# Reading a helical minibinder against a peptidoglycan-binding domain, one mutant at a time

The surface covered here runs along several helices of the target. At its centre is a greasy, aromatic patch: Trp6, Met12, Leu13, Trp16, Ile32, Leu35, Phe38, Phe61 and Trp62. Around it lies a more polar rim: the N-terminal stretch from Met1 to Ser5 on one side, and Tyr64 to Ala66 with Gly68 and Cys69 on the other. The target is a peptidoglycan-binding domain-containing protein from *Streptomyces*, and the binder is a small helical protein. All structures and outcomes below are computed; nothing was measured in a lab.

Target sequence: MGTNSWKAAQRMLNAWGYNAGTVDGAVGPNTIRALQKFLNAVGENAGTPDGIAGPQTRAAFWNYNATGC

Starting binder sequence: DKKLTPEIKKELREIADELEKKDSEAGKMLKLIVDEADEMSSEEIAMLFGFMAGVIEMIDPELVKKFRKVVRKFLAQ

Co-folded model of the target and the binder:
């Protein structure tokens, strides 16, 4: 389930101002939108922060993990 | 779906121990990801690793280089 991992991520996203929504450990639209905003802020084009982990968002995560310095 | 190997788990725990010296919450988050990894999809792990890289870079820019090398091992499986 990854519940505690996702709660920790949500707390930190909220602290950084990305508004991940309720700290409940659920990977919902608010959490995905917060991650998209994070990716865009670090220069990876995740697309519109719409809360949907579509192909562009998934590619942005993969590229960020694979090529980041 | 990709999983964390025992080798990758060990490397990530070593990084988490170093990170915790500078930021307890960040170190604990990385340990939680390692402990819960077998319960998560590779997509979930990749998203958490991406955010974790951003967190580590703000705390210890040299440590994030080591973290990303381990993440690349996970991606290459």
């Amino acid at each position: 389930m990854g519940t505690n991992s996702w709660k920790a991520a949500q707390r930190m996203l909220n602290a950084w101002g990305y508004n991940a929504g309720t700290v409940d450990g659920a990977v919902g639209p608010n959490t995905i939108r917060a991650l998209q905003k994070f990716l865009n802020a670090v220069g990876e084009n995740a697309g519109t922060p719409d809360g949907i982990a579509g192909p562009q968002t998934r590619a942005a995560f993969w590229n960020y993990n694979a090529t980041g310095c | 779906d990709k999983k964390l190997t025992p080798e990758i788990k060990k490397e990530l725990r070593e990084i988490a121990d170093e990170l915790e010296k500078k930021d307890s919450e960040a170190g604990k988050m990385l340990k939680l990801i390692v402990d819960e990894a077998d319960e998560m999809s590779s997509e979930e792990i990749a998203m958490l690793f991406g955010f974790m890289a951003g967190v580590i870079e703000m705390i210890d820019p040299e440590l994030v280089k080591k973290f990303r090398k381990v993440v690349r091992k996970f991606l290459a499986q």

In the starting design, helix 2 of the binder lies near the target's N-terminal stretch, helix 3 crosses the aromatic patch, and helix 4 reaches the far rim. That design is the first baseline. Each mutant is compared with the baseline of its moment and replaces it only if predicted to be better.

## 1. Mutant E44F

The mutation E44F, on helix 3, was predicted to be damaging, and by a large margin. In the baseline, the binder's Glu44 hydrogen-bonded to the target's Trp6 and packed against it. With Phe44 the model reached no dependable placement, so there are no new contacts to read. One plausible reason is the loss of a polar group beside Trp6. The baseline stayed as it was.

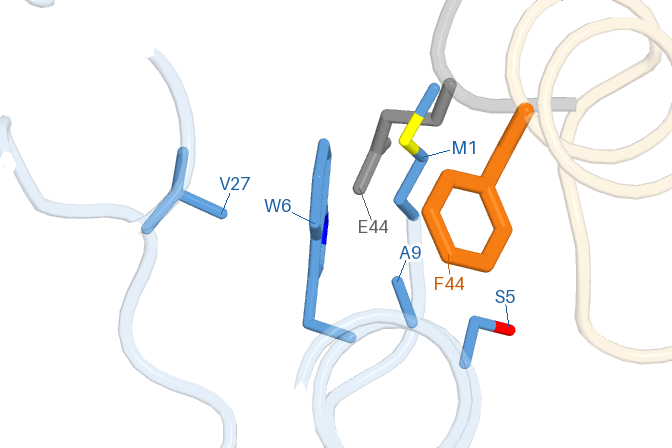
Close-up of E44F, with the old side chain in gray, the new one in orange and target residues Met1, Ser5, Trp6, Ala9 and Val27 in blue. Throughout, dashed lines are the polar contacts of just the one model drawn; a bond that most other predictions lack is treated as absent in the text.

## 2. Mutant R68Q

For R68Q, on helix 4, computed binding went down. The binder's Arg68 had hydrogen-bonded through its side chain to both the backbone and the side chain of Tyr64, while packing on Tyr64, Gly68 and Cys69 of the target. Gln68 kept only the packing on Gly68. Gln is polar too, but shorter and uncharged, which probably explains why it could not replace that network. Arg68 was retained.

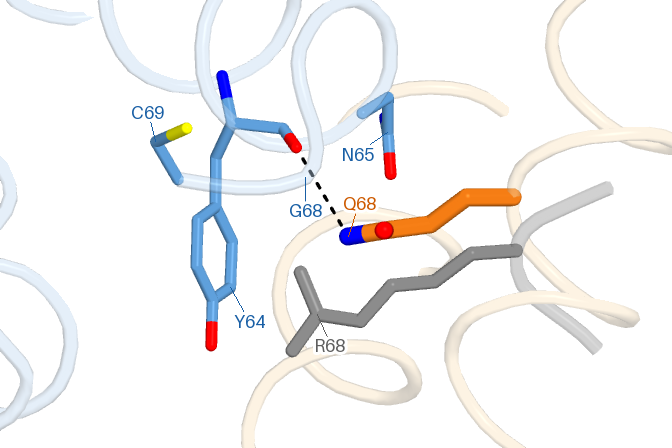
Close-up of R68Q with target residues Tyr64, Asn65, Gly68 and Cys69.

## 3. Mutant R72F

R72F, one helical turn further along helix 4, brought a predicted loss. Arg72 had packed on the target's Ala66 and hydrogen-bonded through its side chain to the backbone of Gly68. Phe72 made no lasting contact with the target, and neighbouring Arg68 lost its packing on Cys69. Phe cannot form a side-chain hydrogen bond, so it likely had little to offer at this polar rim. The baseline was unchanged.

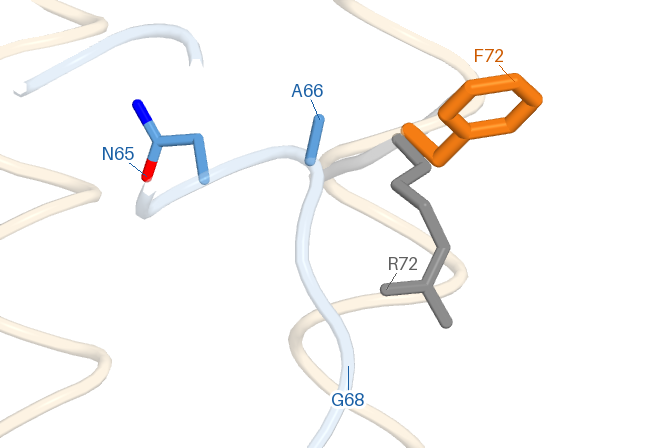
Close-up of R72F with target residues Asn65, Ala66 and Gly68.

## 4. Mutant L48N

L48N, on helix 3, was predicted to be strongly damaging. The binder's Leu48 packed on Trp6 of the target; Asn48 made only glancing contact with Ser5, Trp6 and Ala9. Contacts elsewhere also thinned, including the packing of Met47 on Leu35. The likely reason is simple polarity: Asn is a poor substitute for a greasy side chain against a tryptophan. Leu48 stayed in the baseline.

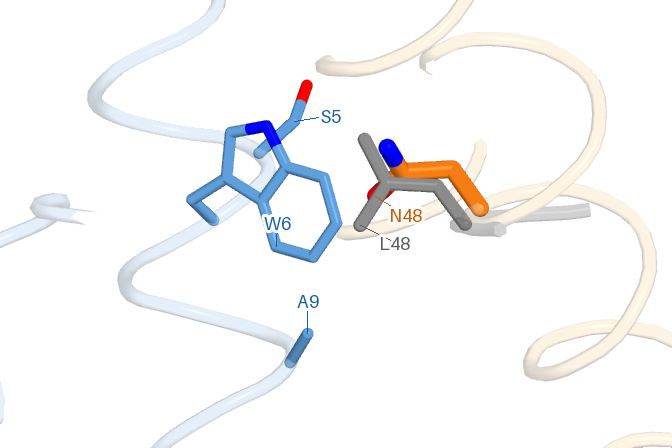
Close-up of L48N with target residues Ser5, Trp6 and Ala9.

## 5. Mutant E36K

With E36K, on helix 2, computed binding went down sharply. Glu36 had been a busy residue, packing on the target's Gly2 and Asn4 and hydrogen-bonding through its side chain to the backbones and side chains of Asn4 and Ser5. For Lys36 the model gave no pose it could stand behind. The mutation reverses the charge, and a positive group may simply not suit a site that a negative one had served so well. Glu36 remained.

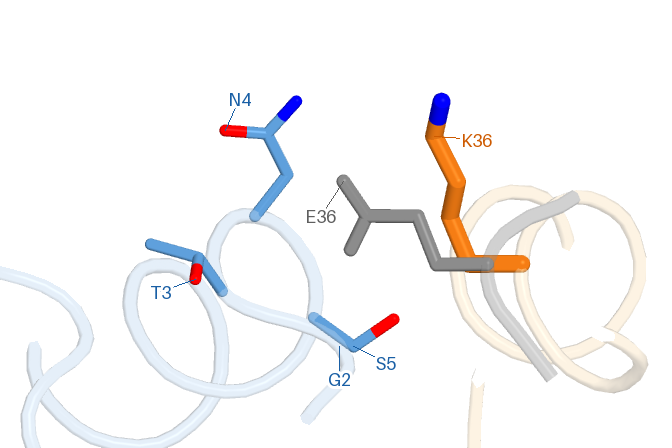
Close-up of E36K with target residues Gly2, Thr3, Asn4 and Ser5.

## 6. Mutant A26Y

A26Y, on helix 2, carried a predicted loss, even though the new residue made more contact than the old. Ala26 had only grazed the target's Met12, whereas Tyr26 packed on Met12 and Trp16. Other parts of the interface paid for it: Met40 lost its packing on Ser5, Val55 its packing on Met12, and Gly50 its backbone hydrogen bond to Asn65. The bulk of Tyr may have disturbed its surroundings. Ala26 was kept.

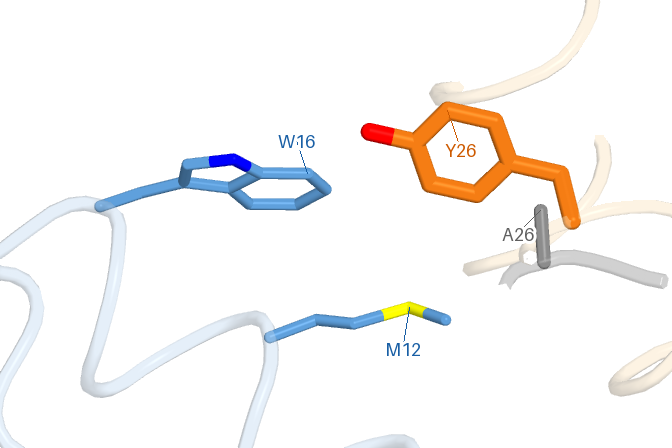
Close-up of A26Y with target residues Met12 and Trp16.

## 7. Mutant V71Y

V71Y, on helix 4, was another mutation predicted to be damaging, with a large drop. Val71 packed on the target's Asn65, and so did Tyr71, so the direct contact does not explain the result. The changes lay nearby: Ala46 lost its backbone hydrogen bond to Asn65 and Met47 its packing on Ile32, while Ala53 and Glu57 picked up contacts with Tyr64. Perhaps the larger side chain forced a small shift. The baseline kept Val71.

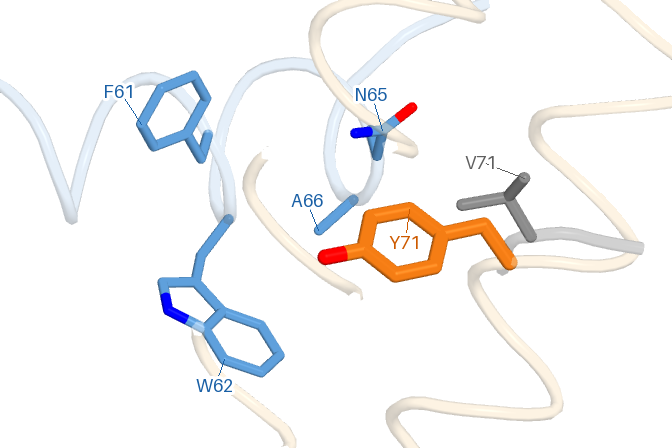
Close-up of V71Y with target residues Phe61, Trp62, Asn65 and Ala66.

## 8. Mutant G50A

G50A, on helix 3, was predicted to be advantageous, a clear gain. Gly50 had touched the target through a backbone hydrogen bond to Asn65. Ala50 kept that bond and added packing on Phe61, at the cost of Met47's packing on Ile32. A small apolar group facing an aromatic ring is a reasonable explanation. G50A was carried forward, making the baseline the starting design plus this one mutation.

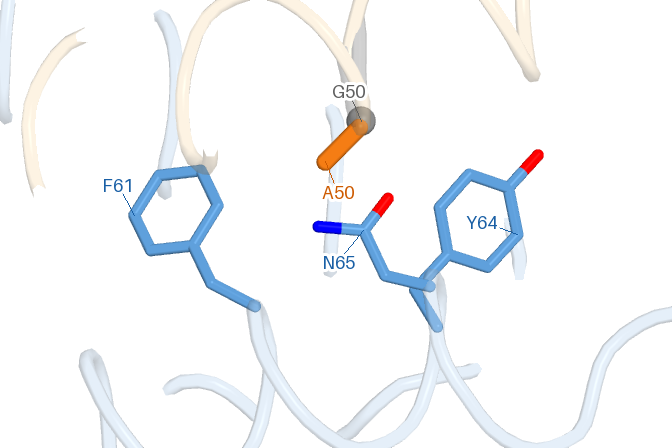
Close-up of G50A with target residues Phe61, Tyr64 and Asn65.

## 9. Mutant E25D, A26E, R68N

This mutant combined E25D and A26E on helix 2 with R68N on helix 4, and its computed binding fell far below the baseline. Asp25 only brushed Met12, where Glu25 had packed on it; Glu26 now packed there instead. Asn68 held no stable contact, so Arg68's hydrogen bonds to Tyr64 were gone. The backbone hydrogen bonds of Ala46 and Ala50 to Asn65 disappeared as well. The loss of the long, charged Arg is a likely contributor, but the three mutations cannot be separated here. None was kept.

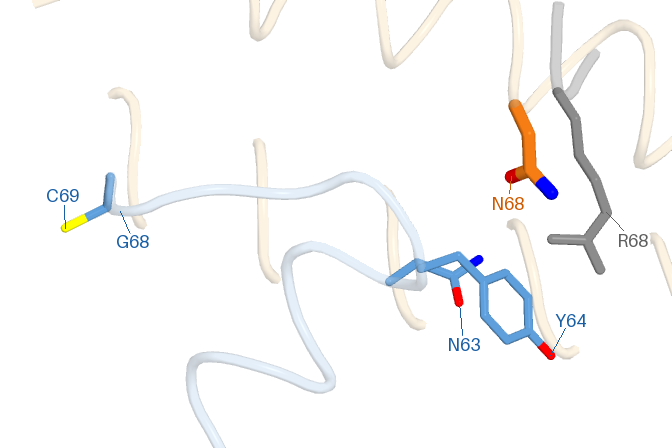
Close-up of R68N with target residues Asn63, Tyr64, Gly68 and Cys69.

## 10. Mutant A46I

A46I, on helix 3, gave a predicted gain of clear size. Ala46 had contributed a backbone hydrogen bond to the target's Asn65. Ile46 preserved it and also packed on Phe61 and Trp62. The larger apolar side chain probably helped by covering more of this aromatic surface. The mutation joined the baseline, which now carried G50A and A46I.

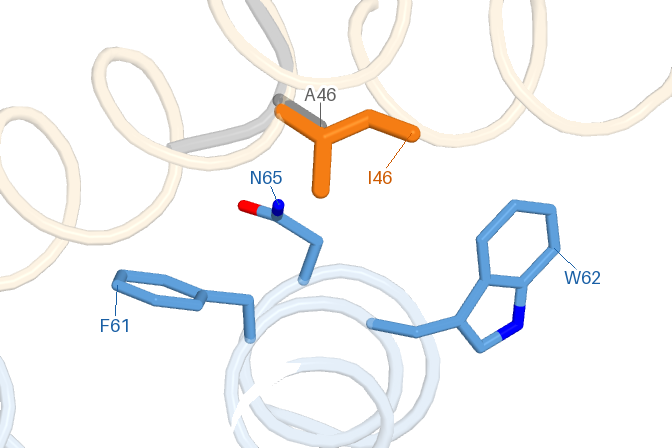
Close-up of A46I with target residues Phe61, Trp62 and Asn65.

## 11. Mutant G54T, R72T, L75W

G54T on helix 3 was tested together with R72T and L75W on helix 4, and the set was predicted to be heavily damaging. Thr54 did gain contacts, packing on Phe38, Val42 and Tyr64 and hydrogen-bonding to Tyr64. Thr72, however, lost the link to Gly68 and bonded to the backbone of Ala66 instead, while Trp75 kept Trp62 but dropped Asn65 and Ala66. Arg68 also lost its packing on Tyr64 and its hydrogen bond to that side chain. Crowding from the bulkier residues is possible, though no single mutation can be blamed. The baseline stood.

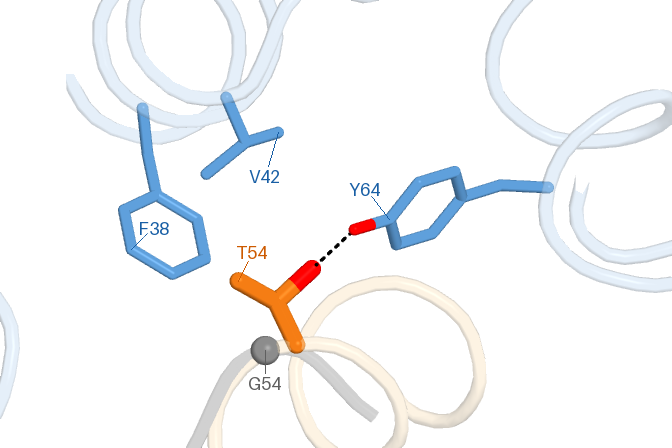
Close-up of G54T with target residues Phe38, Val42 and Tyr64.

## 12. Mutant R68I

R68I, tested alone, was predicted to bind far less well. Ile68 still packed on the target's Tyr64 and gained Asn65, but all of Arg68's hydrogen bonds vanished, as did its packing on Gly68 and Cys69. Ile46 and Ala50 lost their backbone hydrogen bonds to Asn65 too. An apolar side chain cannot make the polar contacts that Arg made, which fits the drop. Arg68 stayed.

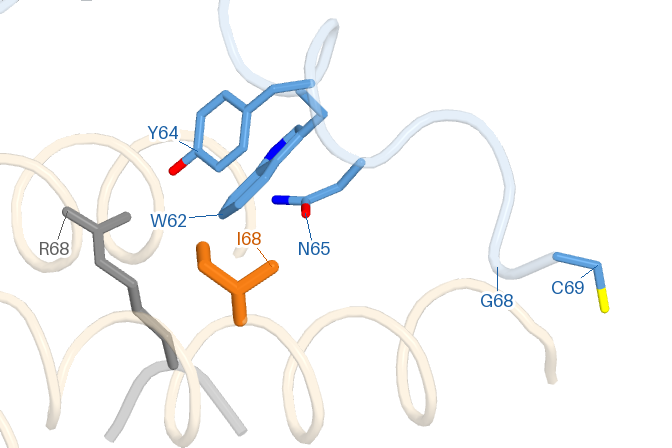
Close-up of R68I with target residues Trp62, Tyr64, Asn65, Gly68 and Cys69.

## 13. Mutant M29F, L32A, E44Q

Here M29F and L32A on helix 2 came together with E44Q on helix 3, and computed binding went up clearly. Phe29 packed on Ala8, Ala9 and Met12 just as Met29 had. Ala32 kept Leu32's packing on Asn4 and its backbone hydrogen bond to Ser5. Gln44 still packed on Trp6 but lost the hydrogen bond. The listed contacts barely changed, so they do not account for the gain, and the credit cannot be divided. All three mutations entered the baseline, alongside G50A and A46I.

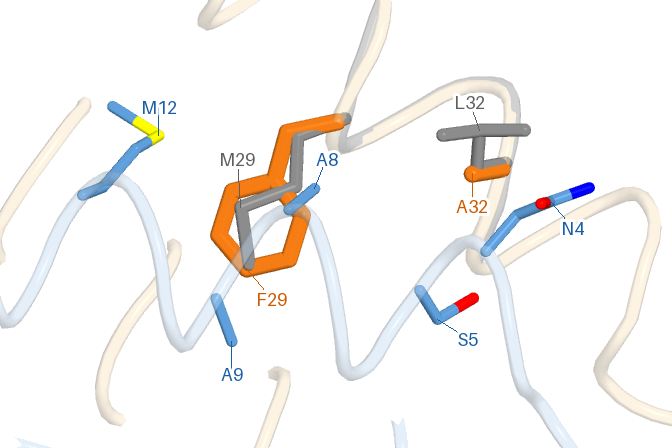
Close-up of M29F and L32A with target residues Asn4, Ser5, Ala8, Ala9 and Met12.

## 14. Mutant E36H, E39I, R68W

E36H and E39I on helix 2 were paired with R68W on helix 4; the predicted result was a large loss. In the baseline, Glu36 bonded along the target's N-terminal stretch, Glu39 packed on Met1, and Arg68 held Tyr64. The model offered no trustworthy placement for any of the three replacements. Removing two negative charges and one positive one from polar surroundings may be the cause, but the share of each is unknown. The baseline was untouched.

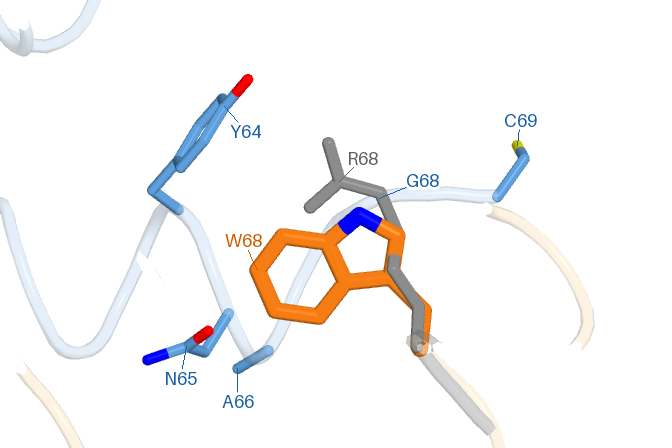
Close-up of R68W, laid onto the earlier design's pose, with target residues Tyr64, Asn65, Ala66, Gly68 and Cys69.

## 15. Mutant E36S

E36S, on its own, was predicted to be damaging, though not as severely as E36K had been. Ser36 kept a side-chain hydrogen bond to the target's Ser5 and found new contacts with Met1, including a hydrogen bond to its backbone. It gave up the packing on Gly2 and Asn4 and the bonds to the backbones of Thr3, Asn4 and Ser5. Ser is polar but short and uncharged, so it probably could not serve as many partners. Glu36 was retained.

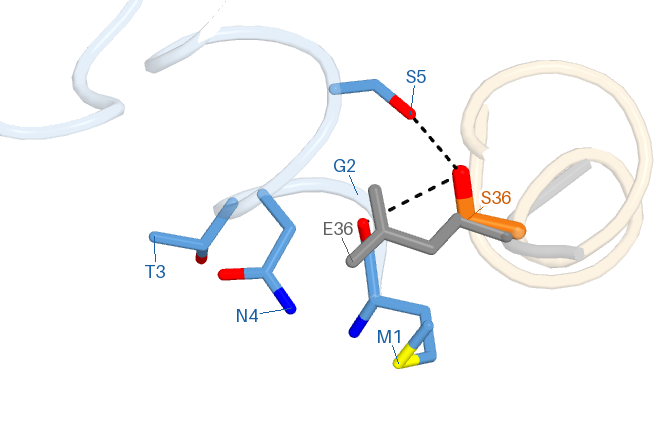
Close-up of E36S with target residues Met1, Gly2, Thr3, Asn4 and Ser5.

## 16. Mutant K65R

K65R, on helix 4, was predicted to be tolerated, with computed binding about level with the baseline. Lys65 packed on the target's Cys69; Arg65 only skimmed it, while Arg68 regained packing on Tyr64. Both residues are long and positively charged, which may be why so little changed. With no gain to justify a swap, Lys65 stayed.

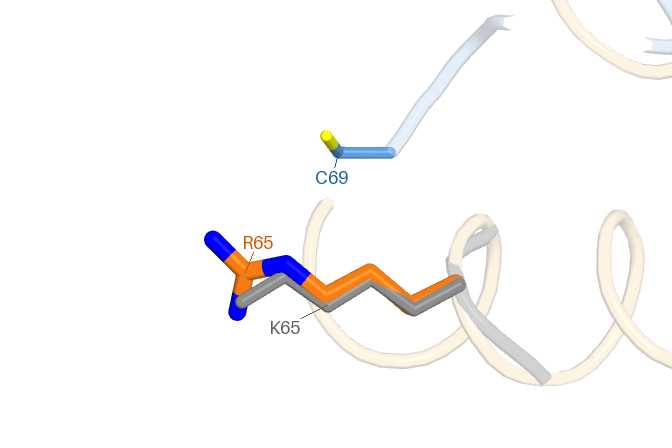
Close-up of K65R with target residue Cys69.

## The final design, and what this target wants

The best design is therefore the baseline set by mutant 13: the starting design plus M29F, L32A, E44Q, A46I and G50A. It is predicted to be far better than the start, with a confidently modelled interface.

Final binder sequence: DKKLTPEIKKELREIADELEKKDSEAGKFLKAIVDEADEMSSEQIIMLFAFMAGVIEMIDPELVKKFRKVVRKFLAQ

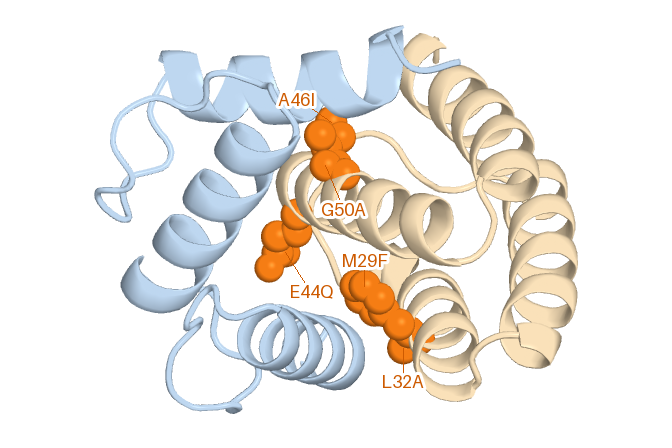
The whole final complex, with the target in pale blue, the binder in pale orange and the side chains that differ from the start as orange spheres.

The predictions favor an apolar face on helix 3. Position 46 gained from Ile and position 50 from Ala, both against Phe61, and position 48 needs a greasy residue against Trp6 rather than Asn. Position 44, also beside Trp6, fared badly with Phe; Gln was accepted there, but only as part of a trio.

The rims call for specific polar side chains. Glu suits position 36, beside the target's N-terminal stretch: Lys and Ser both lost when tested alone. Arg suits position 68, beside Tyr64: Gln and Ile each lost alone, and Asn and Trp appeared only in losing combinations. Arg also looks best at position 72, where Phe lost alone and Thr lost in company. Position 65 seems content with either Lys or Arg.

Finally, the predictions advise against adding bulk just because there is something to touch. Tyr at positions 26 and 71 kept or gained direct contact and still lost. A new contact is worth having when the rest of the interface stays in place.